# Substitutions in a minibinder against an aminoglycoside/hydroxyurea antibiotic resistance kinase

The target is the aminoglycoside/hydroxyurea antibiotic resistance kinase from the Rhizobium/Agrobacterium group.

Target sequence: MTENLAQTPIPAKLTRRWSIFSAFLIADTPTSLVYRVTLADASSAIVKALKPKGMGELPGMAFLEWCEGYGAVRLIDRVDHICLLEDAGDMTLREYRVVHGETSSNAIIVDTLKKLHSDRPRPAPESTPLREHFEALFKRALRETNDELSPVLRHAASIAEDLLSNQVNVRPLHGDLHHDNIIFSHDRGWLAIDPQGLLGDAAYDVANVFGNPLGAFDDIINPARIATLVSLFADALGCHEEKILRYALAHVGVSICWSLEDGDTVLSNDNARERLAFFNVAASLL

Starting binder sequence: MKLKITKENREQLEELKKLAETNPEEFADKFVEFMIQFINDNDEFFMALGKEAIDAYFGLLDAYEEGNYEKVKEFFEEFLKFLKKQ

Predicted starting complex, target first:
């Protein structure tokens, strides 16, 4: 059933270089192909190959290399846009949260964040500037004509511009931290995966948690949950609660823009509708 | 743990037999492609056979990368003998 019949198989040269005995495609996304591989020594690993649309994720590979396994999976090797990664297993924090609850899940997020944001004795990796990360929001806010969406995008863009003009504690960031990107390794505990590799204000790195996990819409738009997360992350990052909330609003704005960039409408795109609903609730808390 | 040989596999093997006699470079490309997929489809079986099976597979890949098409054909002939015993 899950047999690997890859249309773009791992090149034979890399199969030999990494001693890959077998490879099974486990994800085929617009930006990447992801394989679980068994190596000649019977150990498991992950191969991630970036597609042309995904080349902007190269800073994420540099971020993993820079982390050297502290808070995140290890990058074992990389050849161009293809990398060999530690296999952290299959248990996501989203699945854990269902069984053990939001409070326990949030504690794991904070612990992971602190590891990722620890000081390291080496130069920051090549990273995408946070302002560049927000370009889709700035561009779309200027041209959006939908009556429901236009005021939201303009408000989010205004918030983002203010935040980006006043960044503090600028550092390497994961850039995509949320429940599906934290995996339980039986050997090493909770590890982050799939970073974007940004450089910017540390307060941004929790922004995507607010709109997650997938499937938790009623919780996502719950004002009490939003307030709890704001308080928790402001404490963890040592900044004002308003800043955390403003980064969440800005992020949701750009997330809507990414969801609509292939021609979907807000009516036809579930992520955009959920993000719009979130924005309306969270903005009322400012 | 059983070796899985599909109808499509058998058709591919017959085509490989023809290519081995007429077009060595195309044969090598197609045989390596076949073997990568065939081992993927039967990875537990081949892993259980142990080091000799694993070494033979990587030996095939080495021969292919060196452009040693005669050696690749030798691996194919050994593979056919192996299948006959199954």
């Amino acid at each position: 059933m899950t047999e690997n019949l890859a249309q773009t198989p791992i090149p034979a040269k890399l199969t030999r270089r990494w001693s890959i005995f077998s490879a099974f495609l486990i994800a085929d996304t617009p930006t990447s192909l992801v394989y679980r591989v068994t190596l000649a020594d019977a150990s498991s690993a992950i191969v991630k190959a970036l597609k042309p649309k995904g080349m902007g994720e190269l800073p994420g590979m540099a971020f993993l290399e820079w982390c050297e396994g502290y808070g995140a999976v290890r990058l074992i090797d990389r050849v161009d846009h293809i990398c060999l990664l530690e296999d952290a297993g299959d248990m996501t924090l989203r699945e854990y949260r269902v069984v053990h609850g939001e409070t326990s899940s949030n504690a794991i997020i904070v612990d992971t964040l602190k590891k990722l944001h620890s000081d390291r004795p080496r130069p920051a990796p090549e990273s995408t500037p946070l302002r560049e990360h927000f370009e889709a929001l700035f561009k779309r806010a200027l041209r959006e004509t939908n009556d429901e969406l236009s005021p939201v995008l303009r408000h989010a863009a205004s918030i983002a511009e203010d935040l980006l003009s006043n960044q503090v504690n600028v550092r390497p960031l994961h850039g995509d931290l949320h429940h599906d990107n934290i995996i339980f390794s039986h050997d090493r505990g909770w590890l982050a995966i799939d970073p974007q590799g940004l450089l910017g204000d540390a307060a941004y790195d929790v922004a995507n948690v607010f709109g997650n996990p997938l499937g938790a819409f009623d919780d996502i738009i719950n004002p009490a949950r939003i307030a709890t997360l704001v308080s928790l992350f402001a404490d963890a990052l040592g900044c004002h609660e308003e800043k955390i909330l403003r980064y969440a609003l800005a992020h949701v704005g750009v997330s809507i823009c990414w969801s609509l960039e292939d021609g979907d409408t807000v009516l036809s795109n579930d992520n955009a509708r959920e993000r719009l609903a979130f924005f309306n609730v969270a903005a009322s808390l400012l | 743990m059983k070796l899985k040989i599909t109808k499509e596999n058998r058709e591919q093997l017959e085509e490989l037999k023809k290519l081995a006699e007429t077009n060595p470079e195309e044969f090598a490309d197609k045989f390596v492609e076949f073997m990568i997929q065939f081992i993927n489809d039967n990875d537990e079986f081949f892993m259980a056979l142990g080091k000799e099976a694993i070494d033979a597979y990587f030996g095939l890949l080495d021969a292919y990368e060196e452009g040693n098409y005669e050696k690749v054909k030798e691996f194919f002939e050994e593979f056919l003998k192996f299948l006959k015993k199954q």

All structures and binding outcomes here are computed predictions, not experimental measurements.

## Step 1. Position 46

The starting design, the first template, changes from F to L at position 46, where the ring in helix 2 rests against target F21. Predicted affinity is higher, and the variant becomes the template. L46 still touches target F21, so a smaller, nonaromatic hydrophobic group probably fits this spot more comfortably.

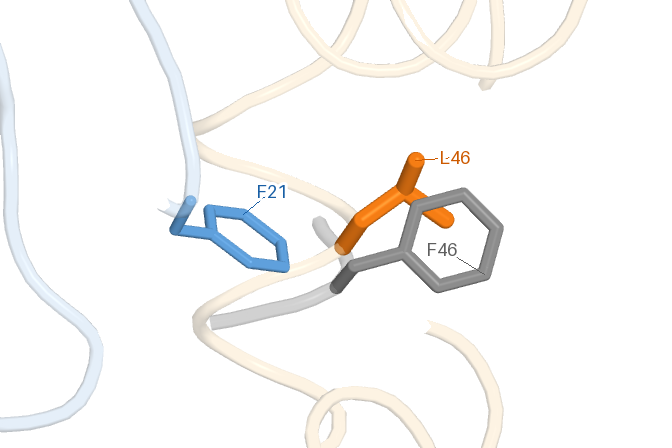
F to L at binder position 46 beside target F21, with the old side chain gray, the new one orange and the target blue. Each close-up shows one of several predicted models, with close polar atoms joined by dashes; only those that persist from model to model count as bonds in the text.

## Step 2. Position 54

The substitution is I to L at position 54, a helix 3 residue that also contacts target F21. It is predicted to be harmful and is dropped. L54 keeps that contact and reaches target A40 too. The contacts do not explain the loss, though isoleucine's branching near the backbone may suit the space better.

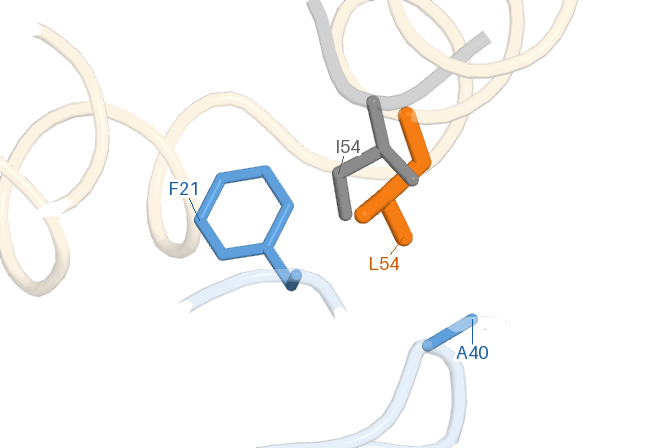
I to L at binder position 54, with target F21 and A40.

## Step 3. Position 37

Helix 2 takes Q to Y at position 37, where the glutamine only grazes target N4. The variant is expected to be a weaker binder, so Q37 stays. Y37 lies against target N4 and P9 and hydrogen-bonds to the backbone of target Q7. Added contact with this N-terminal stretch, which may be flexible, evidently need not bring a gain.

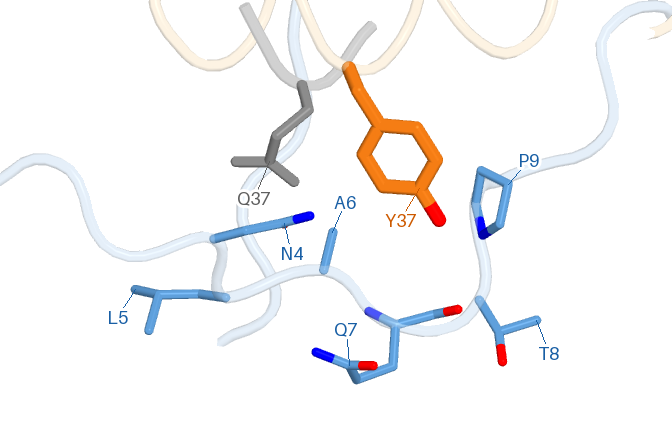
Q to Y at binder position 37, with target residues N4 through P9.

## Step 4. Position 12

This step tests Q to R at position 12, a helix 1 site with no lasting target contact. The substitution is predicted to be harmless, with no clear benefit, and is not kept. R12 also stays off the target, which probably leaves its charge with little to act on.

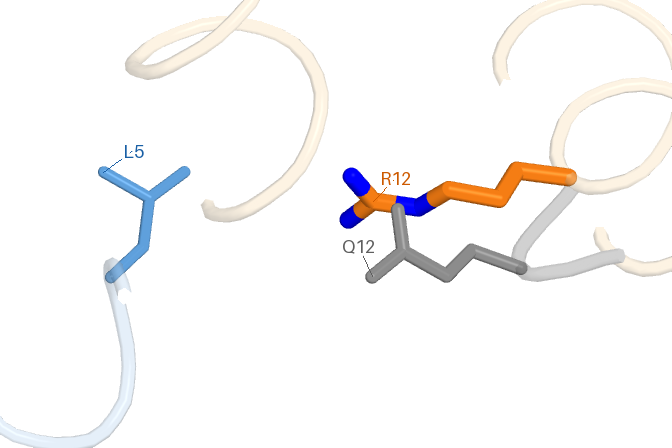
Q to R at binder position 12, with target L5.

## Step 5. Positions 33 and 43

Two helix 2 substitutions come together: E to K at position 33 and D to S at position 43. Binder E33 touches target L5, while binder D43 hydrogen-bonds to target S22 and lies against both S22 and F24.

Predicted affinity is lower, and neither is retained. K33 has no steady target contact, and the short S43 only brushes target F21 and S22. The lost hydrogen bond is a plausible cause, but the two effects cannot be separated.

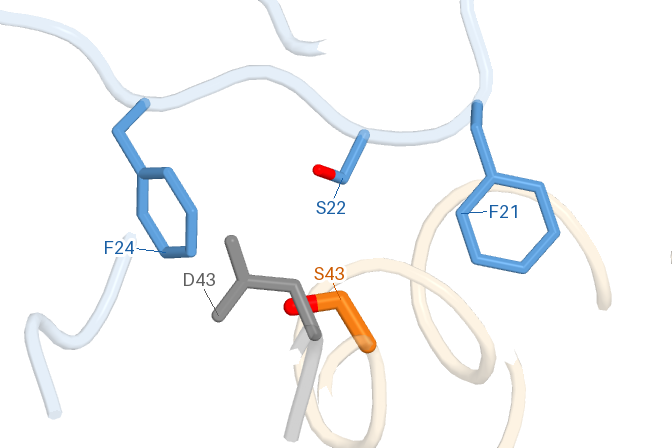
D to S at binder position 43, with target F21, S22 and F24.

## Step 6. Position 40

The substitution is N to E at position 40 in helix 2. The asparagine sits against target S22 and F24 and hydrogen-bonds to the backbone of target A23, in a strand.

The change is predicted to be very harmful and is discarded. No reliable bound arrangement emerges. Glutamate is longer and charged, and its side chain cannot donate a hydrogen bond, so it may be a poor match this close to the target backbone.

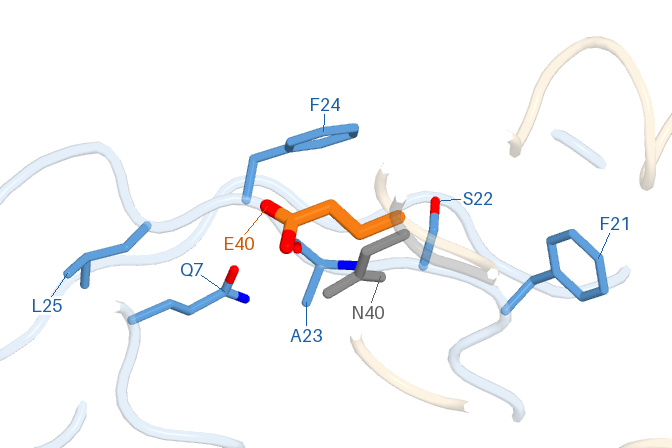
N to E at binder position 40, with target Q7 and F21 through L25.

## Step 7. Positions 39 and 40

This step pairs I to V at position 39 with N to S at position 40. Binder I39 contacts target F21, and binder N40 holds its A23 backbone bond beside target S22 and F24.

The variant is expected to be a stronger binder and becomes the template. V39 still meets target F21. S40 keeps the S22 contact and the A23 bond but leaves F24, and binder D43 and F58 now touch target F21 as well. Smaller side chains may let the helices settle closer, although neither substitution can be credited alone.

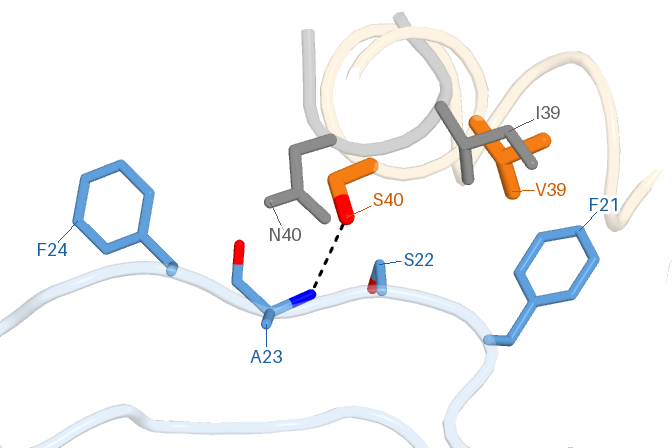
I to V at binder position 39 and N to S at position 40, with target F21 through F24.

## Step 8. Position 46

The leucine beside target F21 is replaced: L to S at position 46. Predicted affinity is much lower, and the template keeps L46. S46 still touches target F21, but a small hydroxyl side chain covers an aromatic ring poorly. Together with step 1, this suggests a need for a medium-sized hydrophobic residue.

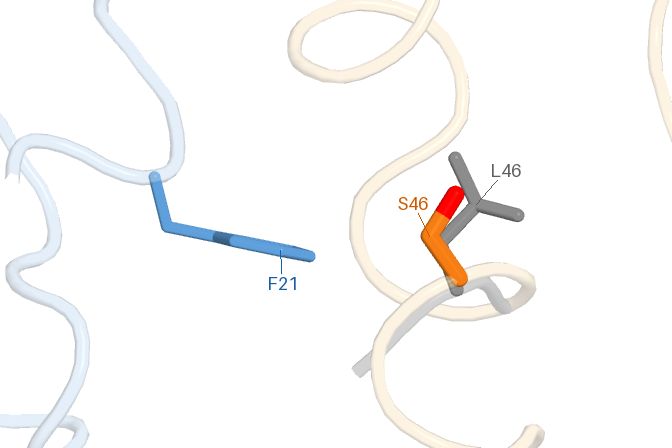
L to S at binder position 46, with target F21.

## Step 9. Position 37

Next is Q to S at position 37, where the template's glutamine lightly brushes target Q7. The substitution is predicted to be harmful and is set aside. S37 makes no persistent target contact. Both a larger and a smaller residue fare worse here, which the contacts do little to explain; glutamine may simply support helix 2 better.

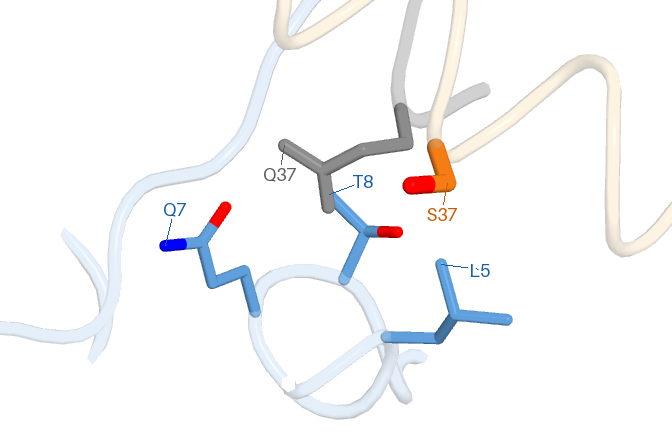
Q to S at binder position 37, with target L5, Q7 and T8.

## Step 10. Position 47

Helix 2 receives M to R at position 47, where the methionine leans on target F21. This is predicted to be helpful, and the variant becomes the template.

R47 contacts target F21 and A42 and hydrogen-bonds to target T38 and the backbone of target L39 and A40. Binder D43 also gains a hydrogen bond to target T38. Arginine probably does two jobs: its hydrocarbon stem preserves the packing, while its tip donates hydrogen bonds where the target strand runs into a loop.

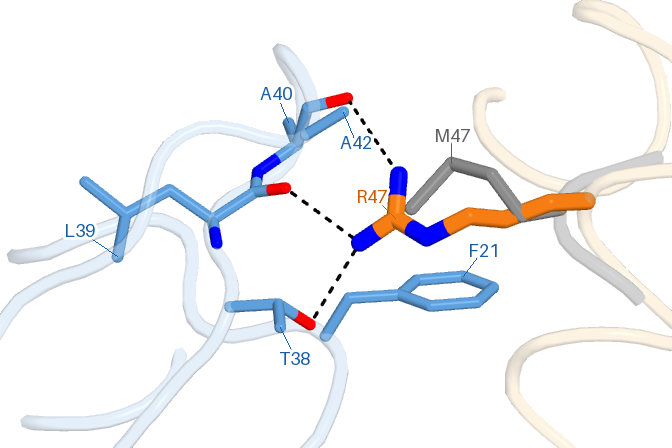
M to R at binder position 47, with target F21, T38, L39, A40 and A42.

## Step 11. Positions 57 and 58

Helix 3 takes Y to L at position 57 and F to M at position 58. Binder Y57 contacts target F21, and binder F58 spans target R16, S19, I20, F21 and A40.

A much weaker binder is expected, and the pair is rejected. The variant cannot be placed on the target with confidence. The broad, rigid rings likely fill this surface better than aliphatic chains do, but either substitution or both could be responsible.

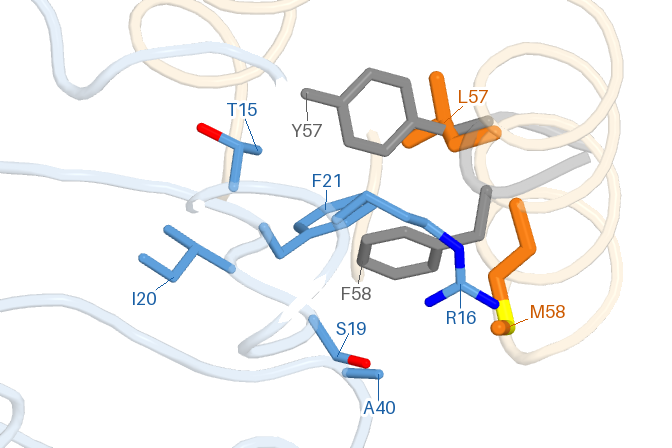
Y to L at binder position 57 and F to M at position 58, overlaid on the template's pose, with target T15, R16, S19, I20, F21 and A40.

## Step 12. Position 40

The substitution is S to L at position 40, replacing the serine that touches target S22 and bonds to the target's A23 backbone. Predicted affinity is far lower, so S40 remains. The binding pose becomes uncertain. Leucine adds bulk and has no side-chain hydrogen bonding; with glutamate also disfavored, the site seems to need a compact, neutral polar residue.

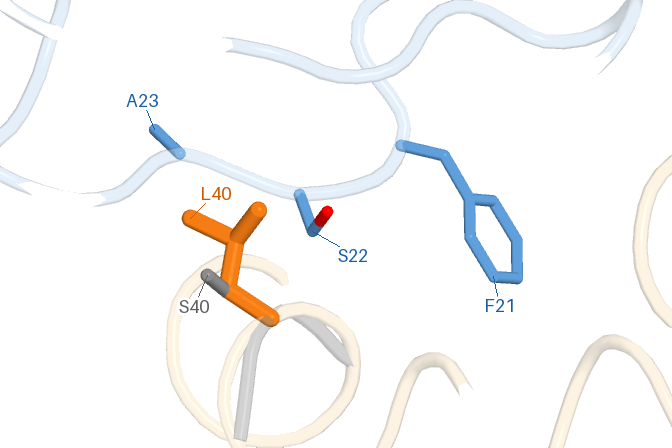
S to L at binder position 40, overlaid on the template's pose, with target F21, S22 and A23.

## Step 13. Position 62

This step makes D to P at position 62 in helix 3, where the aspartate lies against target R16 and forms a salt bridge with it. The substitution is predicted to be very harmful and is not adopted. No dependable pose is found. Proline removes the charge and tends to break helices, so the result may reflect a distorted binder as much as a lost salt bridge.

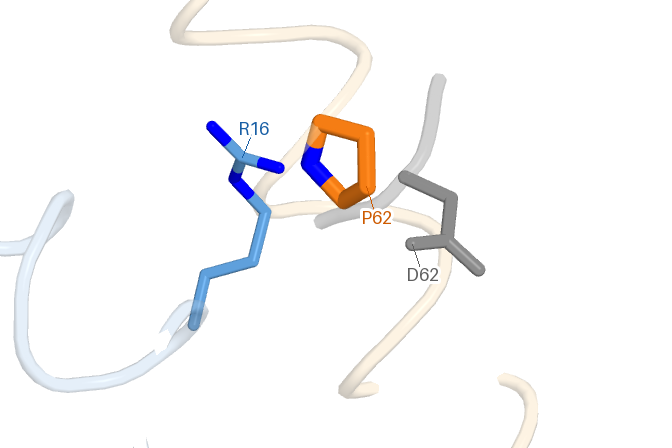
D to P at binder position 62, with target R16.

## Step 14. Position 47

The change is R to I at position 47. The arginine contacts target F21 and A42 and hydrogen-bonds to target T38, L39 and A40.

The variant is expected to be a far weaker binder, and R47 stays. I47 touches only target F21. Binder D43 loses its bond to target T38, and binder I36 its contact with target T15. As with methionine, hydrophobic contact alone appears to be no match for arginine's reach and hydrogen bonding.

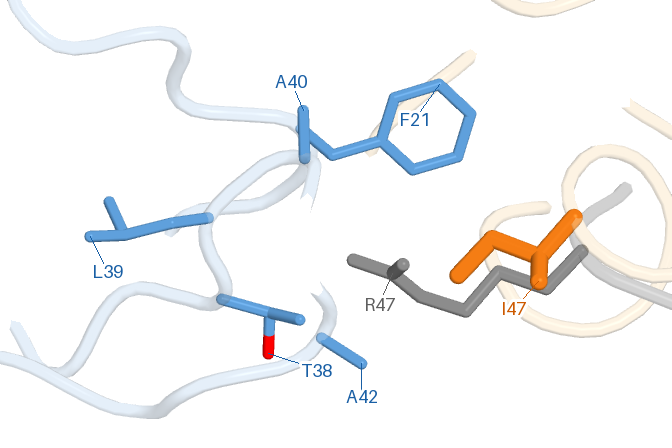
R to I at binder position 47, with target F21, T38, L39, A40 and A42.

## Step 15. Position 43

The substitution is D to W at position 43. The aspartate touches target F21 and S22 and hydrogen-bonds to target S22 and T38.

Predicted affinity is lower, and the template is unchanged. W43 lies against all of these residues without the hydrogen bonds. Binder R47 loses its bonds to target T38 and L39, and binder F58 leaves target F21. Binder E65 gains contact and a backbone hydrogen bond with target K13, but this apparently cannot offset the disturbed polar network.

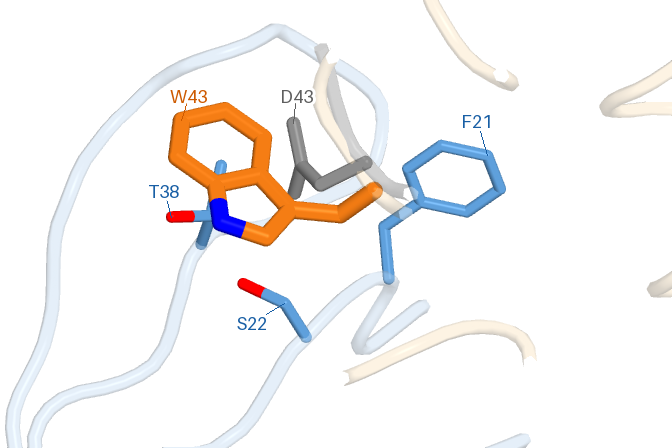
D to W at binder position 43, with target F21, S22 and T38.

## Step 16. Position 22

Helix 1 takes T to E at position 22, where the threonine has no sustained target contact. Predicted affinity is essentially unchanged, and the substitution is not carried forward. Binder E22 is also clear of the target, which likely explains the indifference.

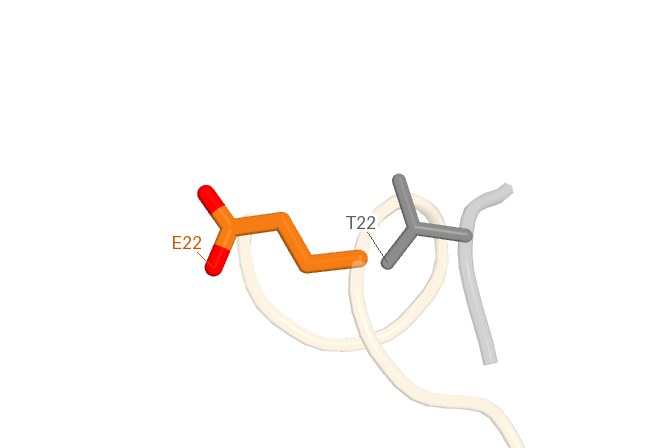
T to E at binder position 22, with no target residue near enough to draw.

## The final design and what the target favors

The best design is the template from step 10. It carries I to V at position 39, N to S at position 40, F to L at position 46 and M to R at position 47. It is expected to be a much stronger binder than the start, and its interface is predicted with confidence.

Final binder sequence: MKLKITKENREQLEELKKLAETNPEEFADKFVEFMIQFVSDNDEFLRALGKEAIDAYFGLLDAYEEGNYEKVKEFFEEFLKFLKKQ

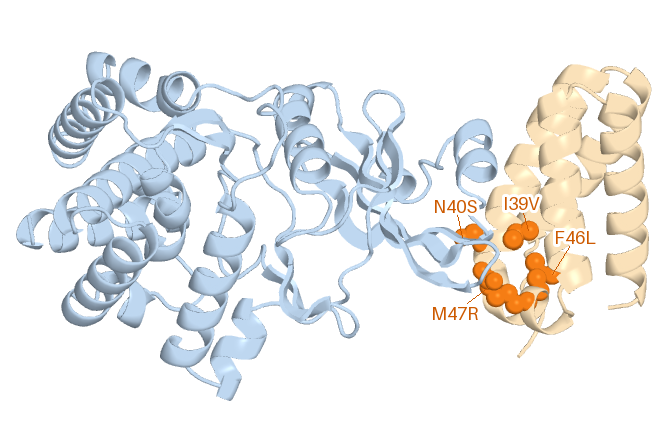
The final complex, with the target pale blue, the binder pale orange and side chains that differ from the start as orange spheres.

The predictions favor a hydrophobic cradle around target F21, built from binder helices 2 and 3: V39, L46, I54, Y57 and F58. Leucine is the preferred residue tested at position 46, isoleucine outdoes leucine at 54, and the aromatic pair at 57 and 58 is best kept.

Beside this cradle, they favor precisely placed polar groups. Binder position 40 needs a small, neutral hydrogen-bonding residue for the target's A23 backbone. Aspartate at 43 engages target S22 and T38, and arginine at 47 reaches target T38 and the L39 and A40 backbone. Binder D62 pairs with target R16, while binder I36, L61 and Y64 add modelled packing along the same target helix, though these last three are untested.

The predictions argue against bulky or acidic residues at binder position 40, serine at 46, hydrophobic replacements at 43 or 47, and proline at 62. Glutamine remains preferred at 37, and the helix 1 changes away from the interface make little difference. Extra contacts alone are a poor guide: this target appears to reward a snug fit around F21 with the neighboring hydrogen bonds intact.